# Mutations in a nanobody modelled against a Legionella MerR-type protein

The target is an HTH merR-type domain-containing protein from Legionella.

Target sequence: MSDKKTGTMECEQLFSLSLQEISHSFGVTRETIIEIVQEGIVTVSRNESNEWLFDDEALRRIRTVIRLNQDLGVNLAGAGLVLDLLAEIDQLRGLLYSQKL

Starting nanobody sequence, numbered sequentially along the chain: QVQLVESGGGLVQPGGSLRLSCAASGFSAEGYLVLKMGWFRQAPGQGLEAVAAISTSTGETYYADSVKGRFTISRDNSKNTLYLQMNSLRAEDTAVYYCAALALPPGPYDRVEKYWGQGTLVTVSS

Modelled complex:
């Protein structure tokens, strides 16, 4: 079950985190998370009160950005580029495994 | 090995109460960061419905409109146990209740993962 699709909208809402929850869980300021969203690094949805909700893909990308920043000193723009390059590497690896075998 | 195990289900009359428990094991020892825990339910022939959730970082709670005021979610951090106190039960609350957790496995670039228990049956019937 751990990797099944996110399910219905109700299930996605339960497993989405608010800005405050991410700030607390990842130990970063709300301002840092806002910058990550403003840089276009993650896609967010909104609840009826117009508050941001972050799904599991957004959380994964935010965690990676925070680690790049904290562990390697990469600024947010650089972290975004790293994420894009990692995605491209994954795509290329998929093509390699499908070598028309 | 991470695991969620529910207990406390059973047969109860309308207007009655039950308390569900969910023991979470292995998460801390294996280096997981648990972000949120909650309860889902599935009535026969129905889709999965979110019931309640609690943030492990802020303690903030969330409830489906159908259970607000009747159900209370709580967590005992010292025992790694999630609870759902269900009061004023109605026939429409009859379902298999599942405990779930949203967690980050250890390691870089890991996906946030969802973990599910086996479910516990709650039947509300005269």
């Amino acid at each position: 079950m751990s990797d099944k699709k996110t399910g219905t909208m109700e299930c996605e809402q339960l497993f989405s985190l608010s800005l405050q929850e991410i700030s607390h869980s990842f130990g970063v300021t709300r301002e840092t998370i806002i910058e990550i969203v403003q840089e276009g690094i993650v896609t967010v949805s909104r609840n009826e009160s117009n508050e941001w909700l972050f799904d599991d893909e957004a959380l994964r990308r935010i965690r990676t950005v925070i680690r790049l920043n904290q562990d390697l000193g990469v600024n947010l723009a650089g972290a975004g580029l790293v994420l894009d390059l990692l995605a491209e590497i994954d795509q290329l690896r998929g093509l390699l495994y499908s070598q028309k075998l | 090995q991470v695991q969620l195990v529910e207990s406390g289900g059973g047969l109860v009359q309308p207007g009655g109460s039950l308390r569900l428990s969910c023991a979470a094991s292995g998460f801390s020892a294996e280096g997981y960061l648990v972000l949120k825990m909650g309860w889902f339910r599935q009535a026969p022939g129905q889709g999965l419905e979110a019931v309640a959730a609690i943030s492990t970082s802020t303690g903030e709670t969330y409830y489906a409109d159908s259970v607000k005021g009747r159900f209370t979610i709580s967590r005992d951090n010292s025992k790694n146990t999630l609870y759902l106190q269900m009061n004023s039960l109605r026939a429409e609350d009859t379902a298999v209740y599942y405990c779930a957790a949203l967690a980050l496995p250890p390691g870089p670039y890991d996906r946030v993962e969802k973990y599910w228990g086996q479910g516990t049956l709650v039947t509300v019937s005269s």

All structures and binding outcomes here are computed predictions, and none comes from an experiment.

## Step 1: L102R, L104E and G107R

The binder's CDR3 mutations L102R, L104E and G107R together rank worse than the starting design, which remains the incumbent. Originally, L102 and L104 rest against target F15 and F26, respectively, and G107 makes a backbone hydrogen bond with target R67. The variant cannot be placed reliably. Putting charges beside two aromatic rings may be costly, but no mutation can be singled out.

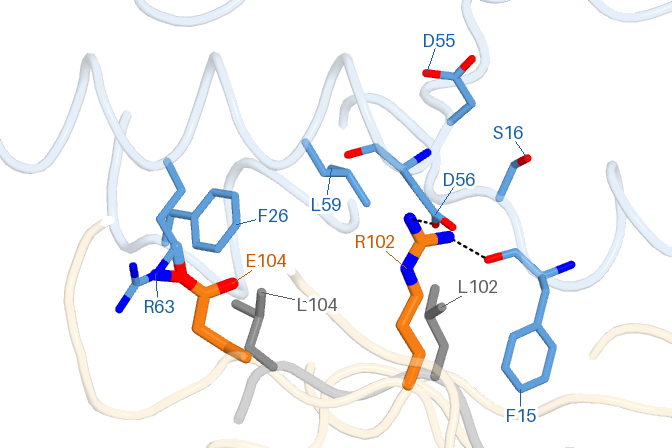
L102R and L104E near target F15, F26, D56 and R63, with old side chains in gray, new ones in orange and target residues in blue. Throughout, dashed lines are the polar contacts of just the one model drawn; a bond that most other predictions lack is treated as absent in the text.

## Step 2: S55R and R111F

Combining S55R in CDR2 with R111F in CDR3 is computed to be unfavorable. Binder S55 hydrogen-bonds to target E21, while R111 only grazes target R60. Arginine could in principle pair with that glutamate, but the model finds no dependable binding arrangement, leaving the cause unresolved.

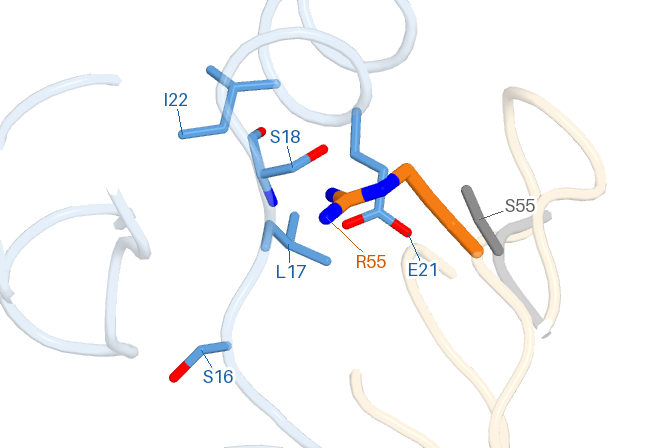
S55R overlaid on the incumbent's pose, near target L17, S18 and E21.

## Step 3: L33Y

With L33Y in CDR1, predicted binding is weaker. The original leucine lies at the edge of the interface, just within reach of target S25. So marginal a contact does not explain the loss, and the variant's placement is uncertain.

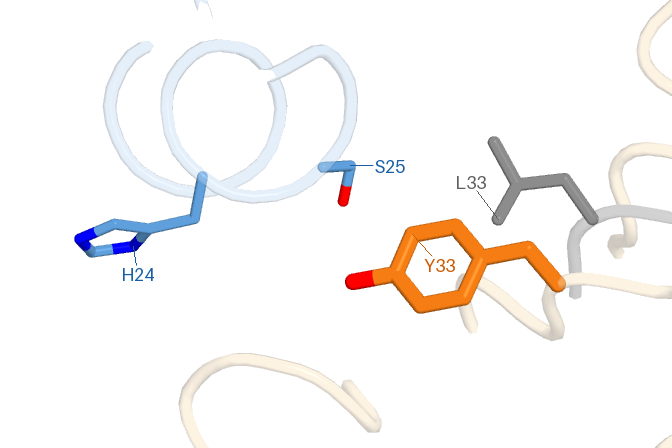
L33Y beside target H24 and S25.

## Step 4: K36A

The CDR1 mutation K36A is predicted to be deleterious. Binder K36 hydrogen-bonds to the backbone of target L14 and S16, lies against target L17 and forms a salt bridge with target E21. Alanine has neither the reach nor the charged tip for these interactions, which probably explains why no convincing complex emerges. The lysine stays.

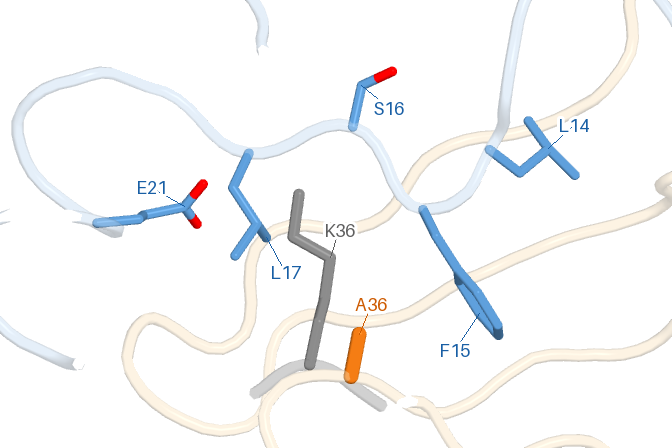
K36A with target L14, S16, L17 and E21.

## Step 5: S55F

S55F in CDR2 is predicted to be neutral and is not retained. The serine's hydrogen bond to target E21 gives way to ring contacts with target L17, E21 and H24. Nearby, binder S57 loses its hydrogen bond to target S25, and binder T58 loses contact with E21. The added packing appears to offset these losses.

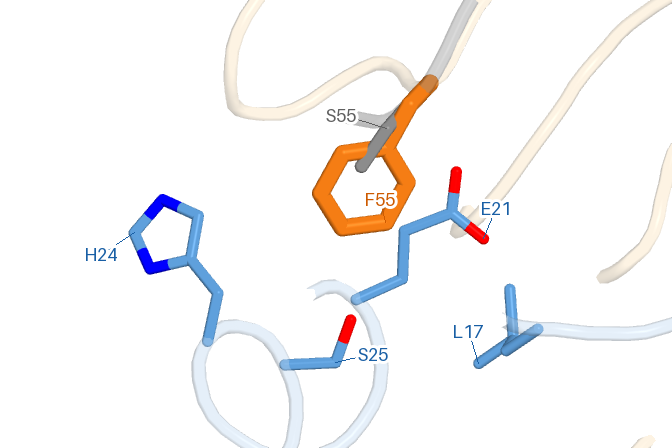
S55F among target L17, E21, H24 and S25.

## Step 6: L35H, L104F and D110I

A variant carrying L35H in CDR1 with L104F and D110I in CDR3 is less likely to bind, by the model. In the incumbent, L35 meets target L17, L104 meets target F26, and D110 lightly brushes target R60 and R63. The new complex is too uncertain to interpret. Making a hydrophobic contact more polar could hurt, as could removing an acid near arginines.

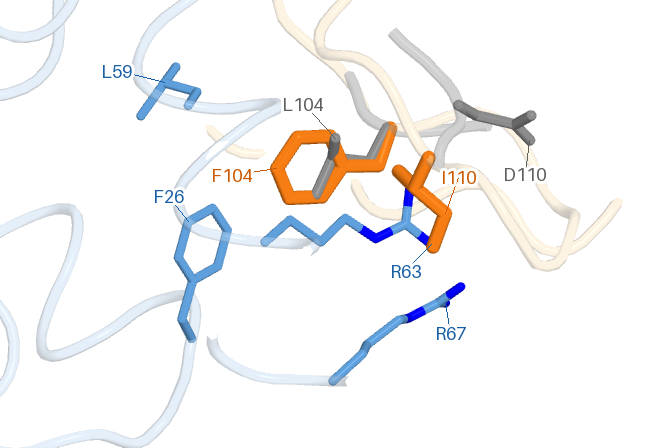
D110I and L104F overlaid on the incumbent's pose, with target F26, L59, R63 and R67.

## Step 7: L33Y, S55A and K114R

L33Y, S55A and K114R, one in each CDR, together rank better and give a new incumbent. Binder Y33 now leans on target S25, and A55 keeps contact with target E21 without the hydrogen bond. R114 preserves the lysine's packing against target F15 and its salt bridge with target D56. Binder K36 also gains packing against target L14.

Since L33Y alone is unfavorable in step 3, its effect either depends on its companions or is outweighed by them. The gain belongs to the combination.

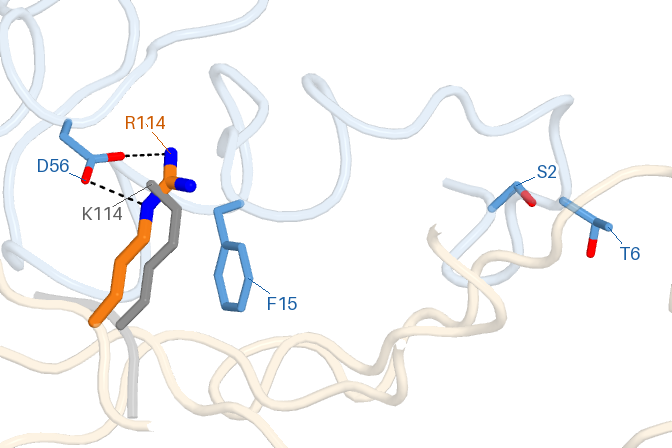
K114R with target S2, T6, F15 and D56.

## Step 8: L104R

Predicted binding is far weaker with L104R in CDR3. In the present incumbent, L104 lies against target R63. Arginine would bring a second positive charge to that spot, so repulsion is a plausible cause, although there is no trustworthy structure of the variant complex to confirm it.

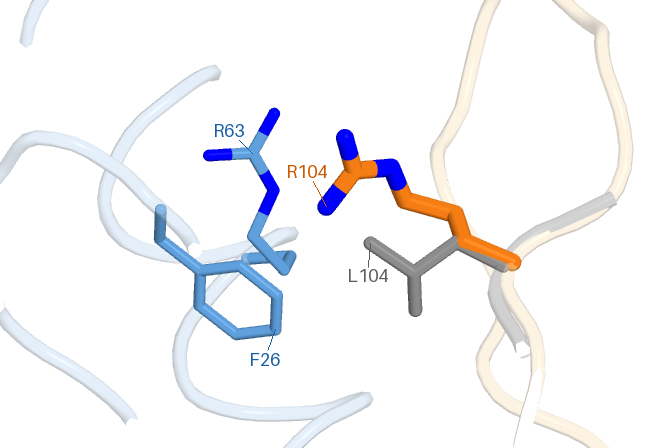
L104R near target F26 and R63.

## Step 9: L102I

The CDR3 mutation L102I is computed to be strongly unfavorable. Binder L102 sits against target F15, and with isoleucine the model no longer settles on a binding mode. The two side chains are alike in size and hydrophobicity, which suggests that shape matters: isoleucine branches closer to the backbone and may fit poorly here.

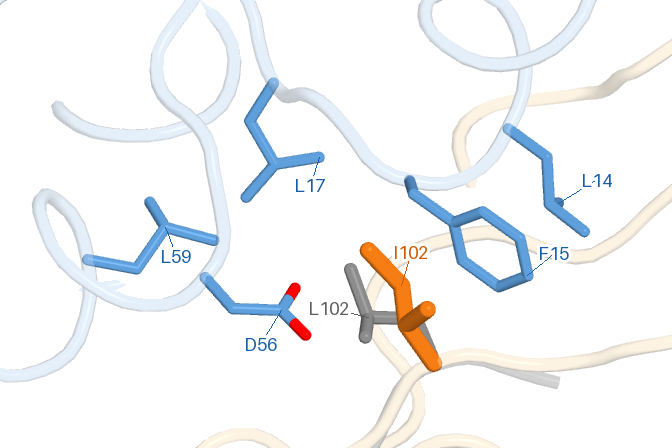
L102I with target L14, F15, L17 and L59.

## Step 10: L104E

L104E ranks about level with the incumbent, which keeps its leucine. The glutamate exchanges packing against target R63 for a salt bridge with it. Set beside step 8, this suggests that the site tolerates negative charge much better than positive. The ion pair may only repay the lost packing and the cost of shedding water.

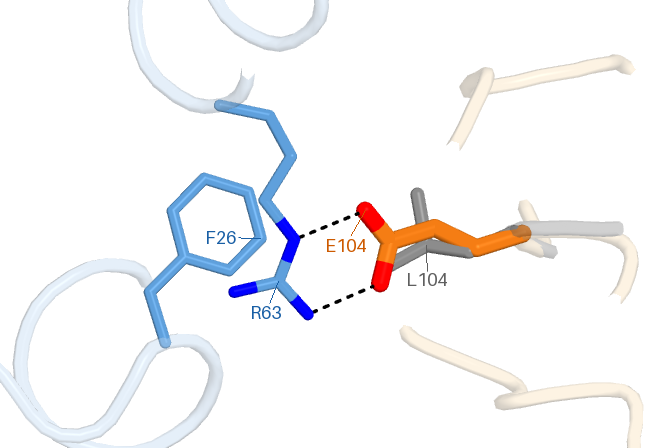
L104E near target F26 and R63.

## Step 11: T58I and L104I

Pairing T58I in CDR2 with L104I in CDR3 is predicted to be beneficial, and both are carried forward. Binder I58 keeps the threonine's contacts with target E21 and H24 and extends to Q20 on the same helix. I104 rests on target R63 as leucine does. The broader nonpolar surface at position 58 is a possible explanation, but neither mutation is tested alone.

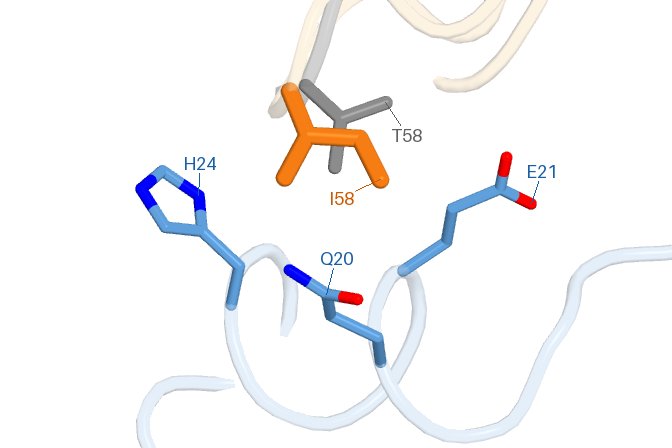
T58I beside target Q20, E21 and H24.

## Step 12: Y109S

Y109S in CDR3 is computed to be favorable and joins the incumbent. The tyrosine scarcely reaches target R63, whereas binder S109 and its neighbor D110 both gain backbone hydrogen bonds with that arginine. Binder V112 gives up its packing and backbone hydrogen bond with target R60. Because the new bonds involve backbone, removing the bulky ring may help by letting the loop settle around R63.

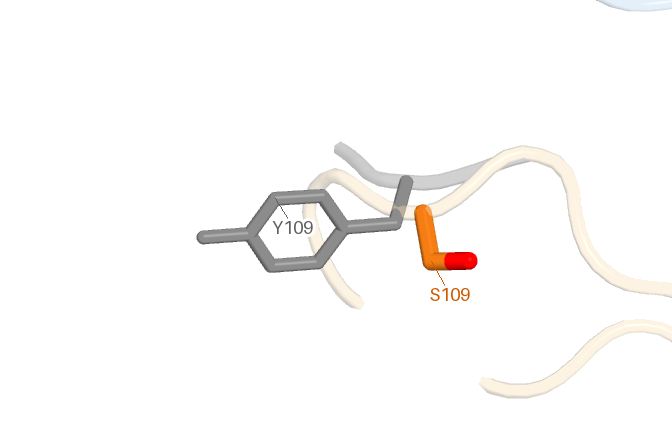
Y109S, with no target residue close enough to be drawn.

## Step 13: S109N and R114N

Together, S109N and R114N in CDR3 rank far worse. Binder N109 keeps the backbone bond with target R63 and adds another hydrogen bond to it, but binder D110 loses its backbone bond and packing there. N114 still touches target F15, while its salt bridge with target D56 becomes a hydrogen bond. Binder V112 regains contact with target R60. The lost ion pair, the disturbed loop or both could be responsible.

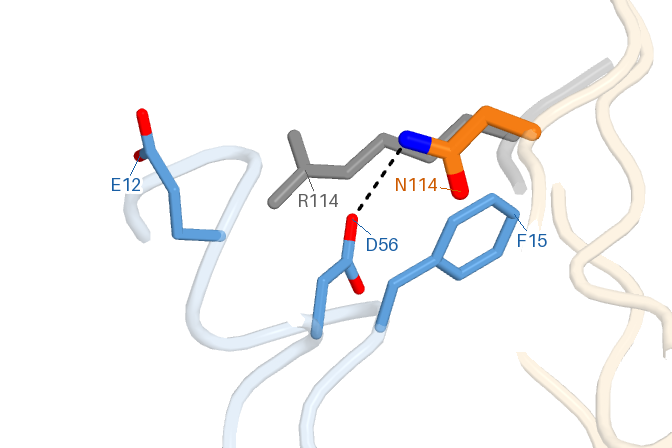
R114N with target E12, F15 and D56.

## Step 14: D110Y

D110Y in CDR3 is predicted to be highly deleterious. In the incumbent, D110 forms salt bridges with target R63 and R67, hydrogen-bonds to target T64, and nestles against R63 and T64, in addition to its backbone bond with R63. Tyrosine offers only packing and a hydrogen bond with R67. This single mutation suggests that a compact acid suits this positively charged face of the helix much better than a neutral ring.

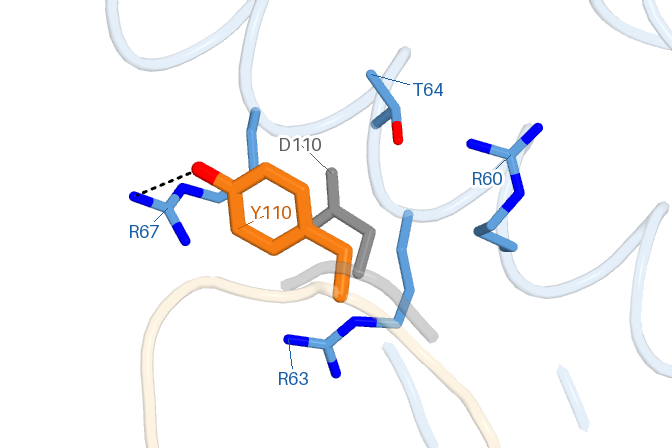
D110Y with target R60, R63, T64 and R67.

## Step 15: I104W and D110Q

With I104W and D110Q in CDR3, predicted binding is weaker. The tryptophan spans target F26 and R63, and binder R111 gains contact with target R60. Q110 still touches target R63 and R67 but lacks the aspartate's salt bridges and hydrogen bonds, and binder S109 loses its backbone bond with R63. The extra packing seems unable to replace that polar network, though tryptophan may carry its own cost.

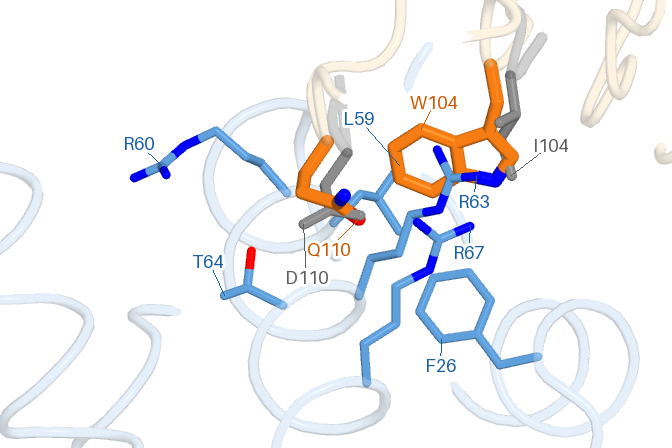
D110Q and I104W with target F26, R60, R63 and R67.

## Step 16: Y33N, L102W and D110Q

Y33N in CDR1, with L102W and D110Q in CDR3, makes the nanobody much less likely to bind, by the model. N33 hardly reaches target S25. W102 stays on target F15, but binder A100 loses contact with that ring and binder K36 loses its packing against target L14. Q110 touches target R60 and hydrogen-bonds to target R63 without salt bridges, and binder S109 again loses its backbone bond. The damage may be shared between the hydrophobic and charged regions.

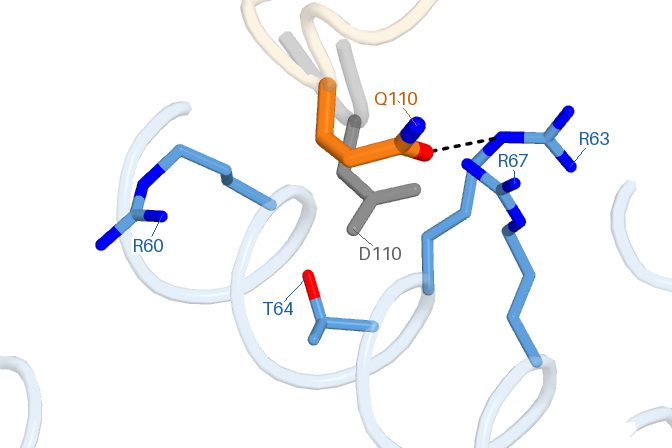
D110Q with target R60, R63, T64 and R67.

## Step 17: E30S

E30S in CDR1 leaves predicted binding essentially unchanged and is not adopted. Neither glutamate nor serine makes a persistent contact with the target, consistent with a position outside the interface.

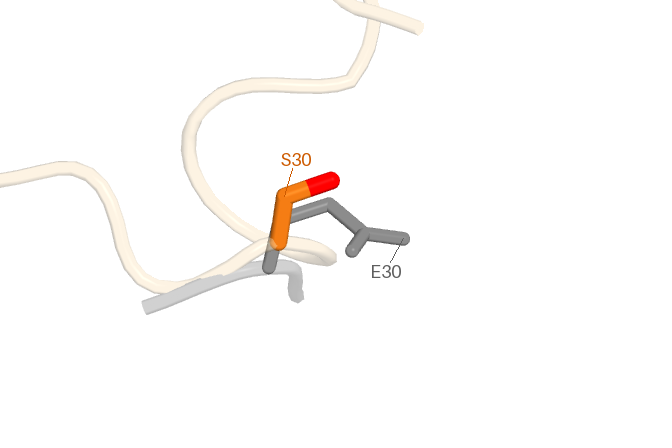
E30S, with no target residue near enough to appear.

## Step 18: L102A, D110G and R111K

The CDR3 mutations L102A, D110G and R111K are jointly computed to be very unfavorable, and the incumbent stands. No reliable complex is obtained. Alanine shortens the side chain that meets target F15, and glycine removes the acid that bridges target R63 and R67. These seem likelier causes than the conservative change at binder R111, which only skims target R60 and R63, but the effects are not separated.

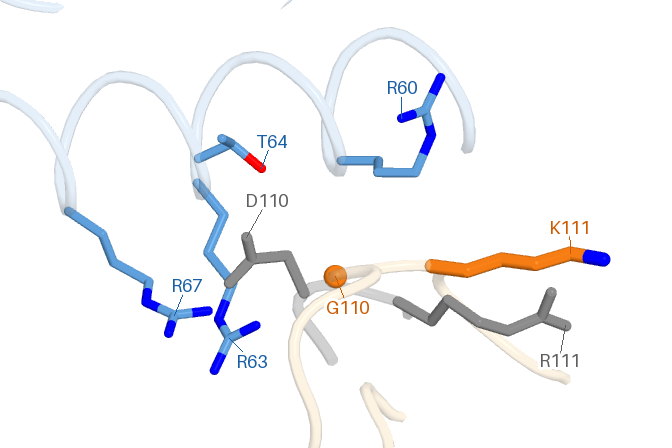
D110G and R111K with target R60, R63, T64 and R67.

## The resulting design

The best design is the incumbent from step 12, carrying L33Y, S55A, T58I, L104I, Y109S and K114R. It ranks far better than the starting nanobody, and its interface is predicted with moderate confidence.

Final sequence: QVQLVESGGGLVQPGGSLRLSCAASGFSAEGYYVLKMGWFRQAPGQGLEAVAAIATSIGETYYADSVKGRFTISRDNSKNTLYLQMNSLRAEDTAVYYCAALAIPPGPSDRVERYWGQGTLVTVSS

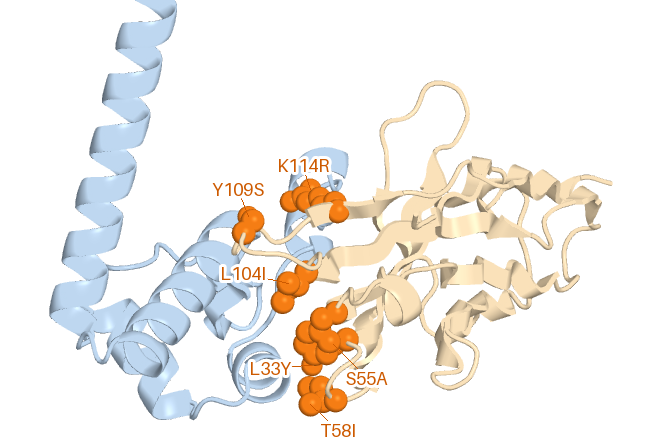
The whole final complex, with the target in pale blue, the binder in pale orange and side chains that differ from the start as orange spheres.

## What the predictions favor against this target

The predictions favor a hydrophobic cradle for target C11, L14 and F15. Binder F40, L48 and W116 in the framework supply it together with A53, A100 and L102, where leucine is much preferred to isoleucine. Long, positively charged side chains border it: binder K36 reaches the backbone of target S16, and R114 lies against target F15 while pairing with D56.

Opposite target R63, T64 and R67, the model favors aspartate at binder position 110 and a small serine over tyrosine at 109. Position 104 accepts an aliphatic residue or glutamate. Along the target helix from Q20 to S25, the best design uses Y33, A55 and I58 for packing and S57 and Y62 for hydrogen bonds, although the mutations there succeed only in combinations.

The predictions argue against arginine at binder position 104, truncating K36, reshaping L102 and removing the charge of D110. Less directly, they also caution against losing the positive charge at position 114. Added bulk, even where it gains contacts, is not predicted to make up for the loss of the charged network around target R63.